The target is an (S)-ureidoglycine aminohydrolase cupin domain-containing protein from Alphaproteobacteria: MSQTPPATTTVVKTIRFDPASAADPSMPTTTREWYADPTGCFKSGFWASAPGRAEIRYDKDELCVILEGVVRLTDGAGDSQTYRAGDTFVIPRGFTGIWETIEPTRKFYAIHRNGGN

The starting binder is an antibody Fv: VH: EVKLEESGGGLVQPGRSMKLSCVASGFDFSNSFMNWVRQSPEKGLEWIAQILPPALDGETYYSDSVKGRFTISRDDSKSSVYLQMKNLRSEDMGIYYCTWSGGDSDNWGQGTSVTVSS VL: DVVMTQTPLSLPVSLGDQASISCRSSQSIQSGSDGNDLHWYLQKPGQSPKLLIHRVSNRASGVPDRFSGSGSGTDFTLKISRVEAEDLGVYFCSQKYNFQTTFGGGTKLELK

Predicted structure:
Amino acid sequence: MSQTPPATTTVVKTIRFDPASAADPSMPTTTREWYADPTGCFKSGFWASAPGRAEIRYDKDELCVILEGVVRLTDGAGDSQTYRAGDTFVIPRGFTGIWETIEPTRKFYAIHRNGGN
Amino acid sequence: EVKLEESGGGLVQPGRSMKLSCVASGFDFSNSFMNWVRQSPEKGLEWIAQILPPALDGETYYSDSVKGRFTISRDDSKSSVYLQMKNLRSEDMGIYYCTWSGGDSDNWGQGTSVTVSS
Amino acid sequence: DVVMTQTPLSLPVSLGDQASISCRSSQSIQSGSDGNDLHWYLQKPGQSPKLLIHRVSNRASGVPDRFSGSGSGTDFTLKISRVEAEDLGVYFCSQKYNFQTTFGGGTKLELK
């Protein structure tokens, strides 16, 4: 299954925060992966969601940049933070809690996952 | 090490009640989302109920098959979760598991057997 | 409600065979940034189910690389590249959505 790529050039992957690169927040939940390394340990892309509430359990570190909308994260101890357009935060591995999409949201994400999975 | 130890199962007549217990250790129980799952030969694995931490108002969720008959509860001072089962039916027969999932782990007890027999 | 359908219900194999188990949901399940909240469990006789694959394709700790998961949307697959005796048992898929969990009906992997 090996590919034998020409190894002469690796190019930078440009990501721009505009409507063409973002997922559609009018949909229940959508994701547009923009980059993944060959092992899948590092991924980035765009995520969008209509308002809703979900339990989340993280086995990865995720950097989030809110491009549009409003979200709230609440952990099991009741500690809550609200994030809006322009906010950047990290959800660390081991986090469990509630993700609420309060207004239709678009998010850029970058994920690191241990163990080469 | 995470441990989940269920108890309280046994033989019960249809229409009667039974209360299951699960004692937990090895994780931050007071911040945990706890679940009951049952297993029967006819339906396989079936999620029954979930209870959220007290800081999230102890919010509860139930499968449609048990709504109105079963109540999940917790006592965080004893690191325990309970399942009160009322008006038991033959389709409630099975092995009941207490479960907890951390970020990258998923833990099930050994189960307690419930037999509903007339 | 979301219904998870597994096929086949029984999969007879010889040791060393490849095995493939399918899980289909009745509707597209909610997706996080890096995949669906879909998991695979193995239950060996006399034991409780144990997590094998989480979030479609990520092997749980200690799971050999002969196990792999794939899929998206409504269709998901678990593959075993070379079946060993310790792989025998019942495989379940599950997904979590809106604070509720739904399991597939199970697939029994057994010797011919």

The site spans several strands and loops of the target. The heavy chain meets Arg53, Glu55, Arg57 and the stretch from Thr74 to Ala77, while the light chain reaches Thr31, Glu62, Lys107 and a charged patch of Asp59, Lys60 and Arg113. Residues labeled heavy or light are the binder's, numbered sequentially along each chain, and all others are the target's. Every structure here is a model, and every outcome a prediction drawn from it. Each variant is compared with the baseline, the best design so far.

Light Gly32, in CDR-L1, hydrogen-bonds to Thr31 through its backbone. The prediction for Gly32Lys: probably a worse binder. The backbone now bonds to Thr29 and Trp47, and neighboring light Ser33 loses its hold on Glu62, Lys107 and Tyr109. A long side chain here seems to pull the loop out of register.

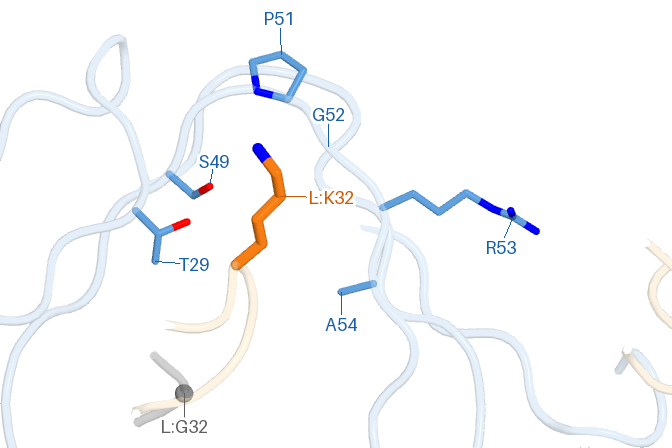
Light Gly32Lys near Thr29 and Arg53, with the old binder laid onto the new pose, the old residue gray, the new one orange and the target's residues blue. In every panel, a dashed line is a polar contact in that particular model; the description keeps to bonds found in a majority of the models.

Light Asp34 packs against Lys60 and Ile111 and forms salt bridges with Lys60 and Arg113. All told, the Asp34Ile variant is predicted to bind more weakly. Its position on the target is too uncertain to read contacts from, but isoleucine cannot replace a carboxylate between two positive charges.

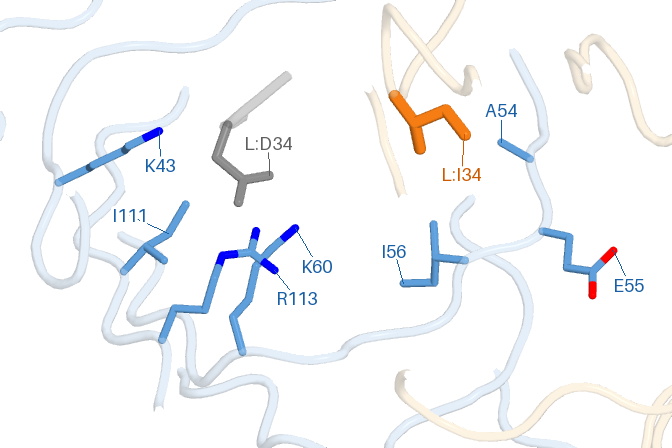
Light Asp34Ile laid onto the earlier pose, with Lys60, Ile111 and Arg113.

Heavy Ala55, in CDR-H2, rests against Ala77. Once Ala55Ile is introduced, the Fv becomes a weaker binder in the model. The isoleucine meets Thr74 and Gly78, the pose shifts, and heavy Asn31 trades its packing on Gly76 and Ala77 for a hydrogen bond. The branched side chain may be too large for this spot.

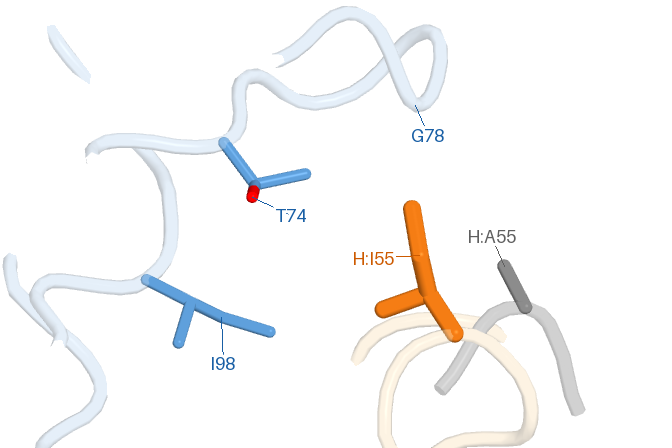
Heavy Ala55Ile with Thr74, Gly78 and Ile98, the old binder laid onto the new pose.

Light Arg55, in CDR-L2, sits close to the like charges of Lys60 and Arg113. With Arg55Phe in place, the binder is predicted to outperform the baseline, and the mutation is carried forward. The ring packs on Arg57 and Asp59. Light Gln30 and Ser33 gain hydrogen bonds to Thr31, and light Asp34 adds a salt bridge to Lys43. The likely benefit is that packing replaces electrostatic repulsion.

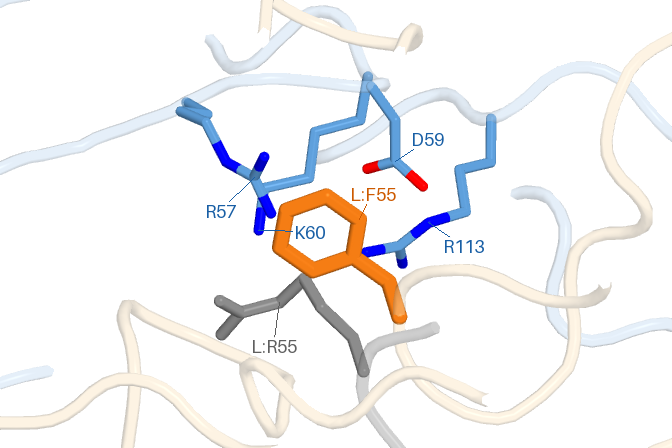
Light Arg55Phe with Arg57, Asp59, Lys60 and Arg113.

Heavy Leu56, in CDR-H2, packs against Thr74. Leu56Ala is computed to be strongly unfavorable for binding. Alanine only grazes Ile98, and a few added CDR-L1 contacts do not compensate. Leucine probably supplies nonpolar surface that a methyl group cannot.

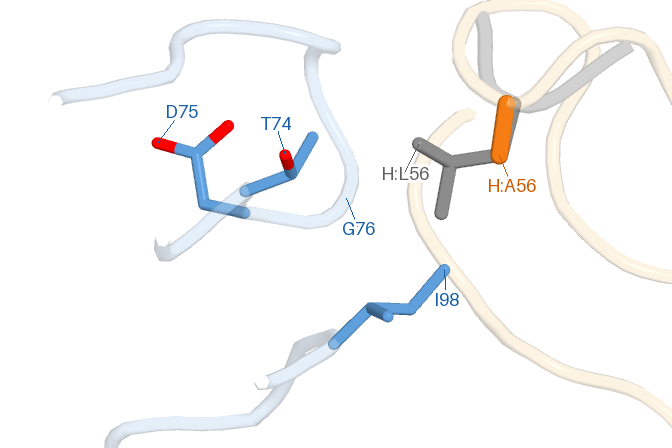
Heavy Leu56Ala with Thr74, Gly76 and Ile98.

Light Phe55 lies against Arg57 and Asp59. The model's reading of Phe55Tyr: probably a neutral change, so phenylalanine stays. Tyrosine still packs on Asp59 and hydrogen-bonds to the Arg57 backbone. Either uncharged ring seems to serve, perhaps because the new bond only repays the cost of taking a hydroxyl out of water.

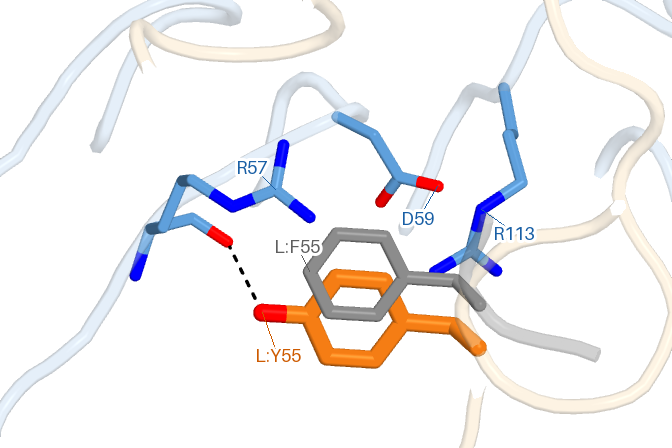
Light Phe55Tyr with Arg57, Asp59 and Arg113.

Light Ser33 hydrogen-bonds to Glu62 and Lys107, bonds to Thr31 through its backbone, and packs on Tyr109. Overall, the Ser33His variant is expected to bind more weakly. Histidine lies against Trp47 and Trp99 without those bonds, and light Asp34 loses Lys43 and Ile111. A small hydroxyl, able to both donate and accept hydrogen bonds, apparently suits this charged pair better.

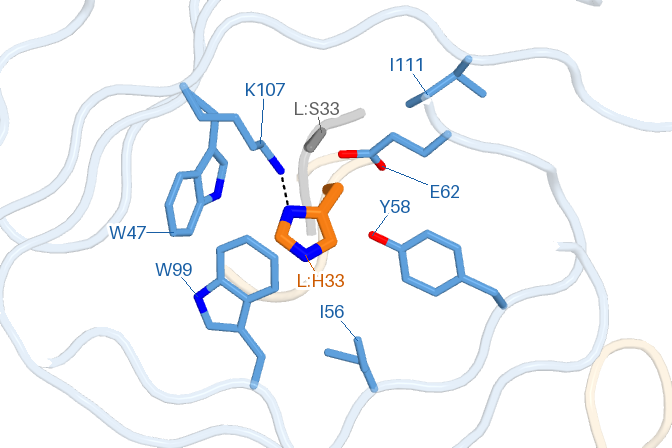
Light Ser33His with Trp47, Glu62, Trp99 and Lys107.

Ser33Trp replaces the same light-chain serine, the partner of Glu62 and Lys107. Once it is introduced, predicted binding weakens. Tryptophan packs on Ile56 and Trp99, while the serine's bonds and the one from light Gln30 to Thr31 disappear. As with histidine, ring packing seems a poor exchange for a polar network.

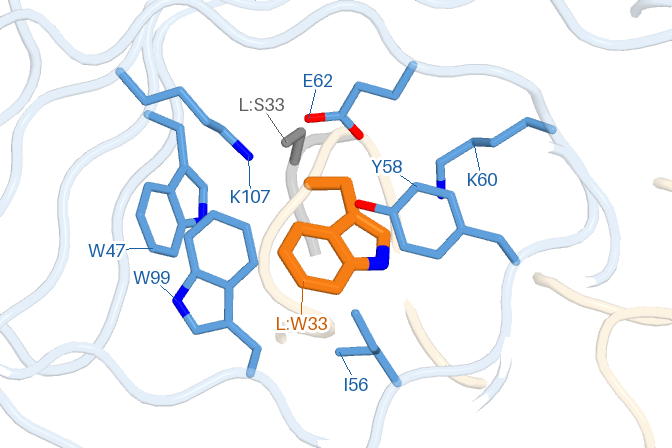
Light Ser33Trp with Ile56, Glu62, Trp99 and Lys107.

Heavy Pro53, in CDR-H2, sits against Gly76. With Pro53Tyr in place, the modeled binder falls far below the baseline. Tyrosine packs on Asp75 and Gly76 and bonds to the Asp75 backbone, but heavy Asn31 and Ala55 both lose Ala77. The large ring may hold the loops apart, and proline's backbone restraint may also be missed.

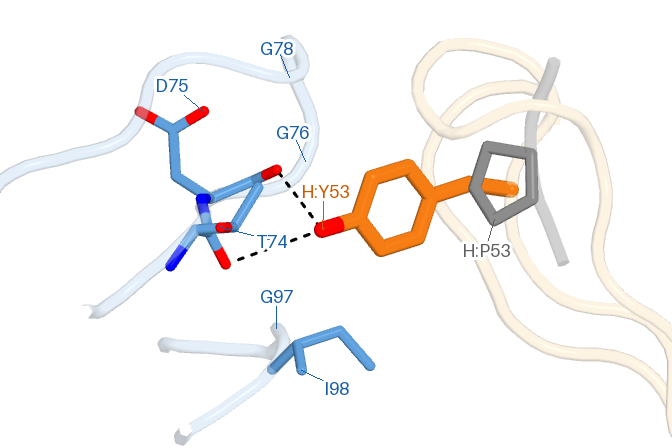
Heavy Pro53Tyr with Asp75, Gly76 and Gly78.

Heavy Ser105, in CDR-H3, only brushes Arg57. Ser105Glu is predicted to be neutral for binding and is not kept. Glutamate stays just as marginal and forms no salt bridge. An opposite charge nearby appears to offer little unless the two groups actually pair.

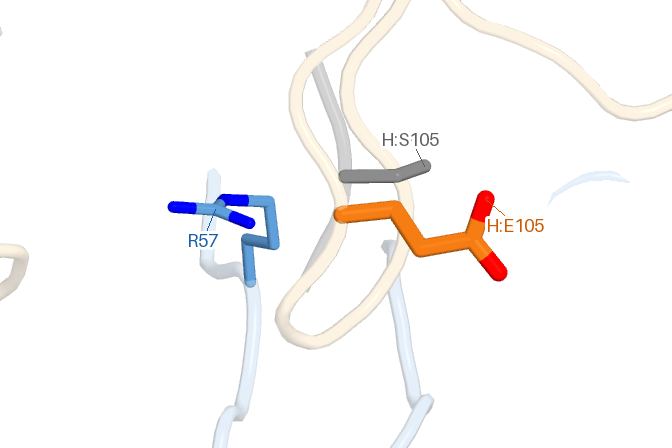
Heavy Ser105Glu with Arg57.

In the current baseline, light Asp34 forms salt bridges with Lys43, Lys60 and Arg113 and packs on Ile111. The forecast for Asp34Phe: probably a worse binder. The ring settles among Trp47, Ile56, Tyr58 and Trp99, and light Gln30 and Ser33 lose their bonds to Thr31. Both hydrophobic replacements fare poorly, which suggests that the negative charge matters here.

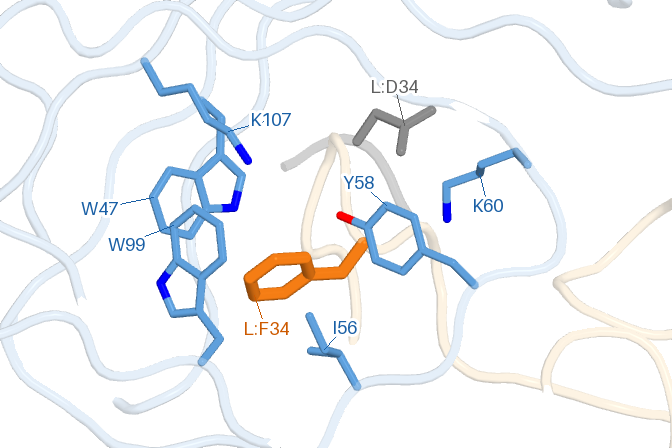
Light Asp34Phe with Trp47, Ile56, Tyr58 and Trp99, the old binder laid onto the new pose.

Ala55Leu enlarges the heavy-chain alanine that touches Ala77. Taken as a whole, this variant binds more weakly in the model. Leucine still packs on Ala77, so the contacts do not explain the loss. Together with isoleucine, it hints at a preference for a small residue.

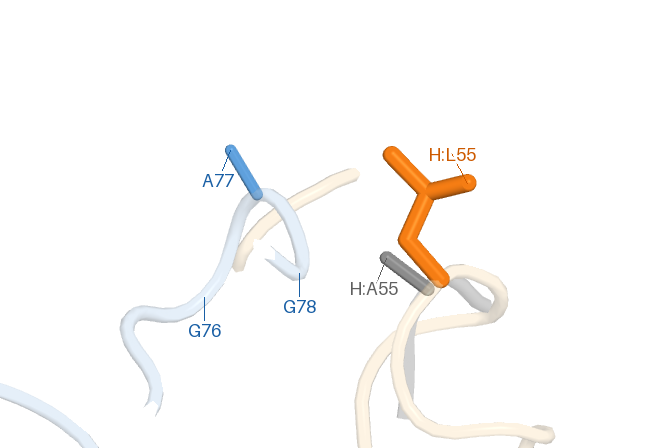
Heavy Ala55Leu with Gly76, Ala77 and Gly78.

Heavy Gly103, in CDR-H3, makes only glancing contact with Arg57, Tyr58, Gly94 and Thr96. Once Gly103Lys is introduced, the Fv is expected to be neither tighter nor weaker, and glycine stays. Lysine packs on Arg93 and Gly94 but brings its charge close to the arginine's. The two effects may cancel.

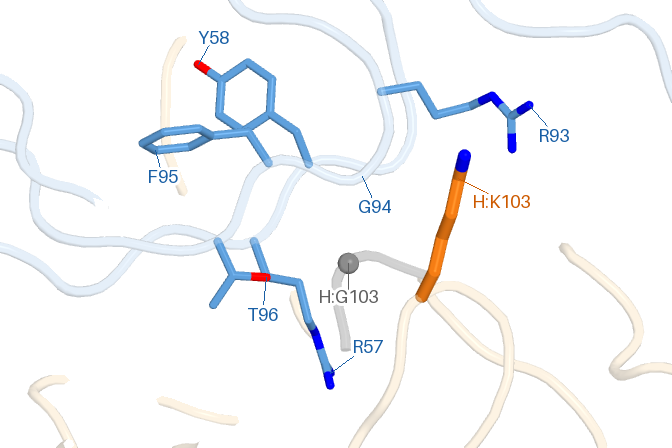
Heavy Gly103Lys with Arg57, Arg93 and Gly94.

Leu56Gly removes the heavy-chain side chain that packs on Thr74. With it in place, the binder is predicted to underperform the baseline by a wide margin. The model finds no reliable placement, so new contacts cannot be read. The result agrees with the alanine variant, suggesting that leucine's bulk helps seat this loop.

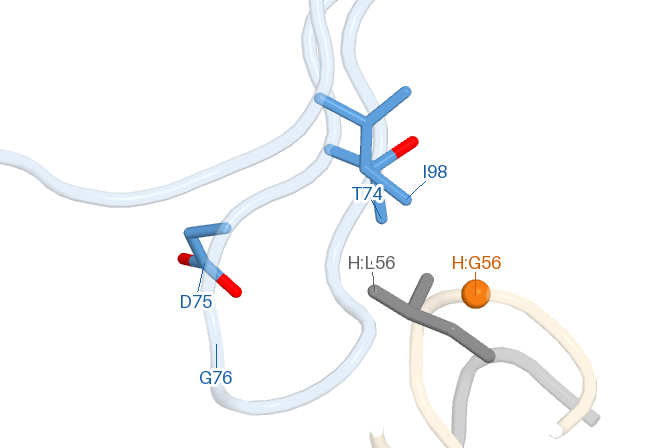
Heavy Leu56Gly with Thr74, Gly76 and Ile98.

Light Lys96, in CDR-L3, packs on Glu55 and forms a salt bridge with it. Lys96Phe is computed to be favorable for binding and joins Arg55Phe in the baseline. The ring packs on both Glu55 and Arg57, heavy Asp104 gains a salt bridge to Arg93, and light Gln30 gains a backbone bond to Thr29. Lysine's salt bridge may have been worth little so near the positive Arg57, whereas a ring can lie along both side chains.

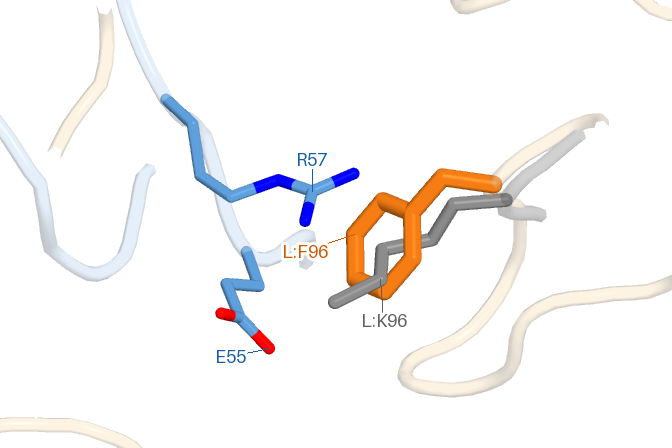
Light Lys96Phe with Glu55 and Arg57.

Light Ser57, in CDR-L2, has no persistent contact with the target. The prediction for Ser57Asn: probably a neutral change, and it is not kept. Asparagine makes no lasting contact either, as befits a position outside the interface.

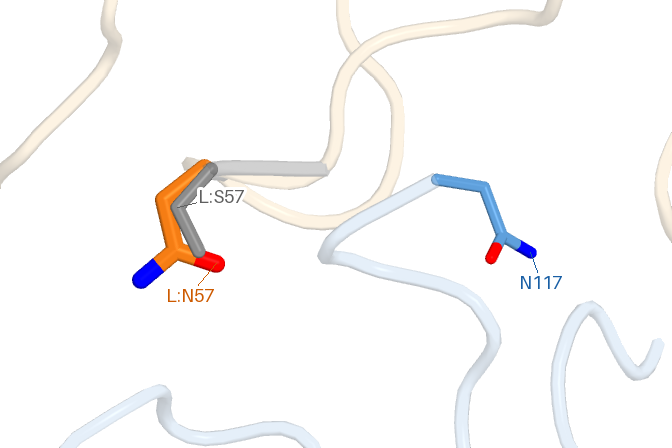
Light Ser57Asn with Asn117.

The best design carries light Arg55Phe/Lys96Phe. It is predicted to bind far better than the starting Fv, with a confidently modeled interface.

Its sequence is: VH: EVKLEESGGGLVQPGRSMKLSCVASGFDFSNSFMNWVRQSPEKGLEWIAQILPPALDGETYYSDSVKGRFTISRDDSKSSVYLQMKNLRSEDMGIYYCTWSGGDSDNWGQGTSVTVSS VL: DVVMTQTPLSLPVSLGDQASISCRSSQSIQSGSDGNDLHWYLQKPGQSPKLLIHFVSNRASGVPDRFSGSGSGTDFTLKISRVEAEDLGVYFCSQFYNFQTTFGGGTKLELK

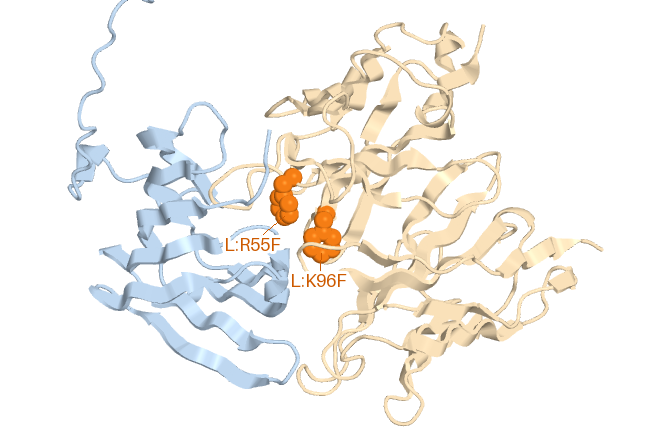
The final complex, with the target pale blue, the binder pale orange and the side chains that differ from the start as orange spheres.

For this target, the predictions favor uncharged aromatic rings beside Glu55, Arg57 and Asp59: phenylalanine at light 96, and phenylalanine or tyrosine at light 55. In CDR-L1 they favor glycine at light 32, serine at light 33 to bridge Glu62 and Lys107, and aspartate at light 34 for Lys60 and Arg113. In CDR-H2 they favor compact heavy Pro53 and Ala55 against Gly76 and Ala77, along with the bulk of heavy Leu56, although its Thr74 contact is not evident in the final model.

Heavy Phe33 and light Phe99 pack around Glu55 and Ile98, heavy Gln50 bonds to Glu55, and heavy Glu59 and Tyr61 hold Arg53, but these positions are untested. The changes tried at heavy 103, heavy 105 and light 57 make little predicted difference. The models argue against a positive charge at light 55, large replacements at light 32 to 34, extra bulk at heavy 53 or 55, and trimming heavy 56, even when the substitute makes new contacts of its own.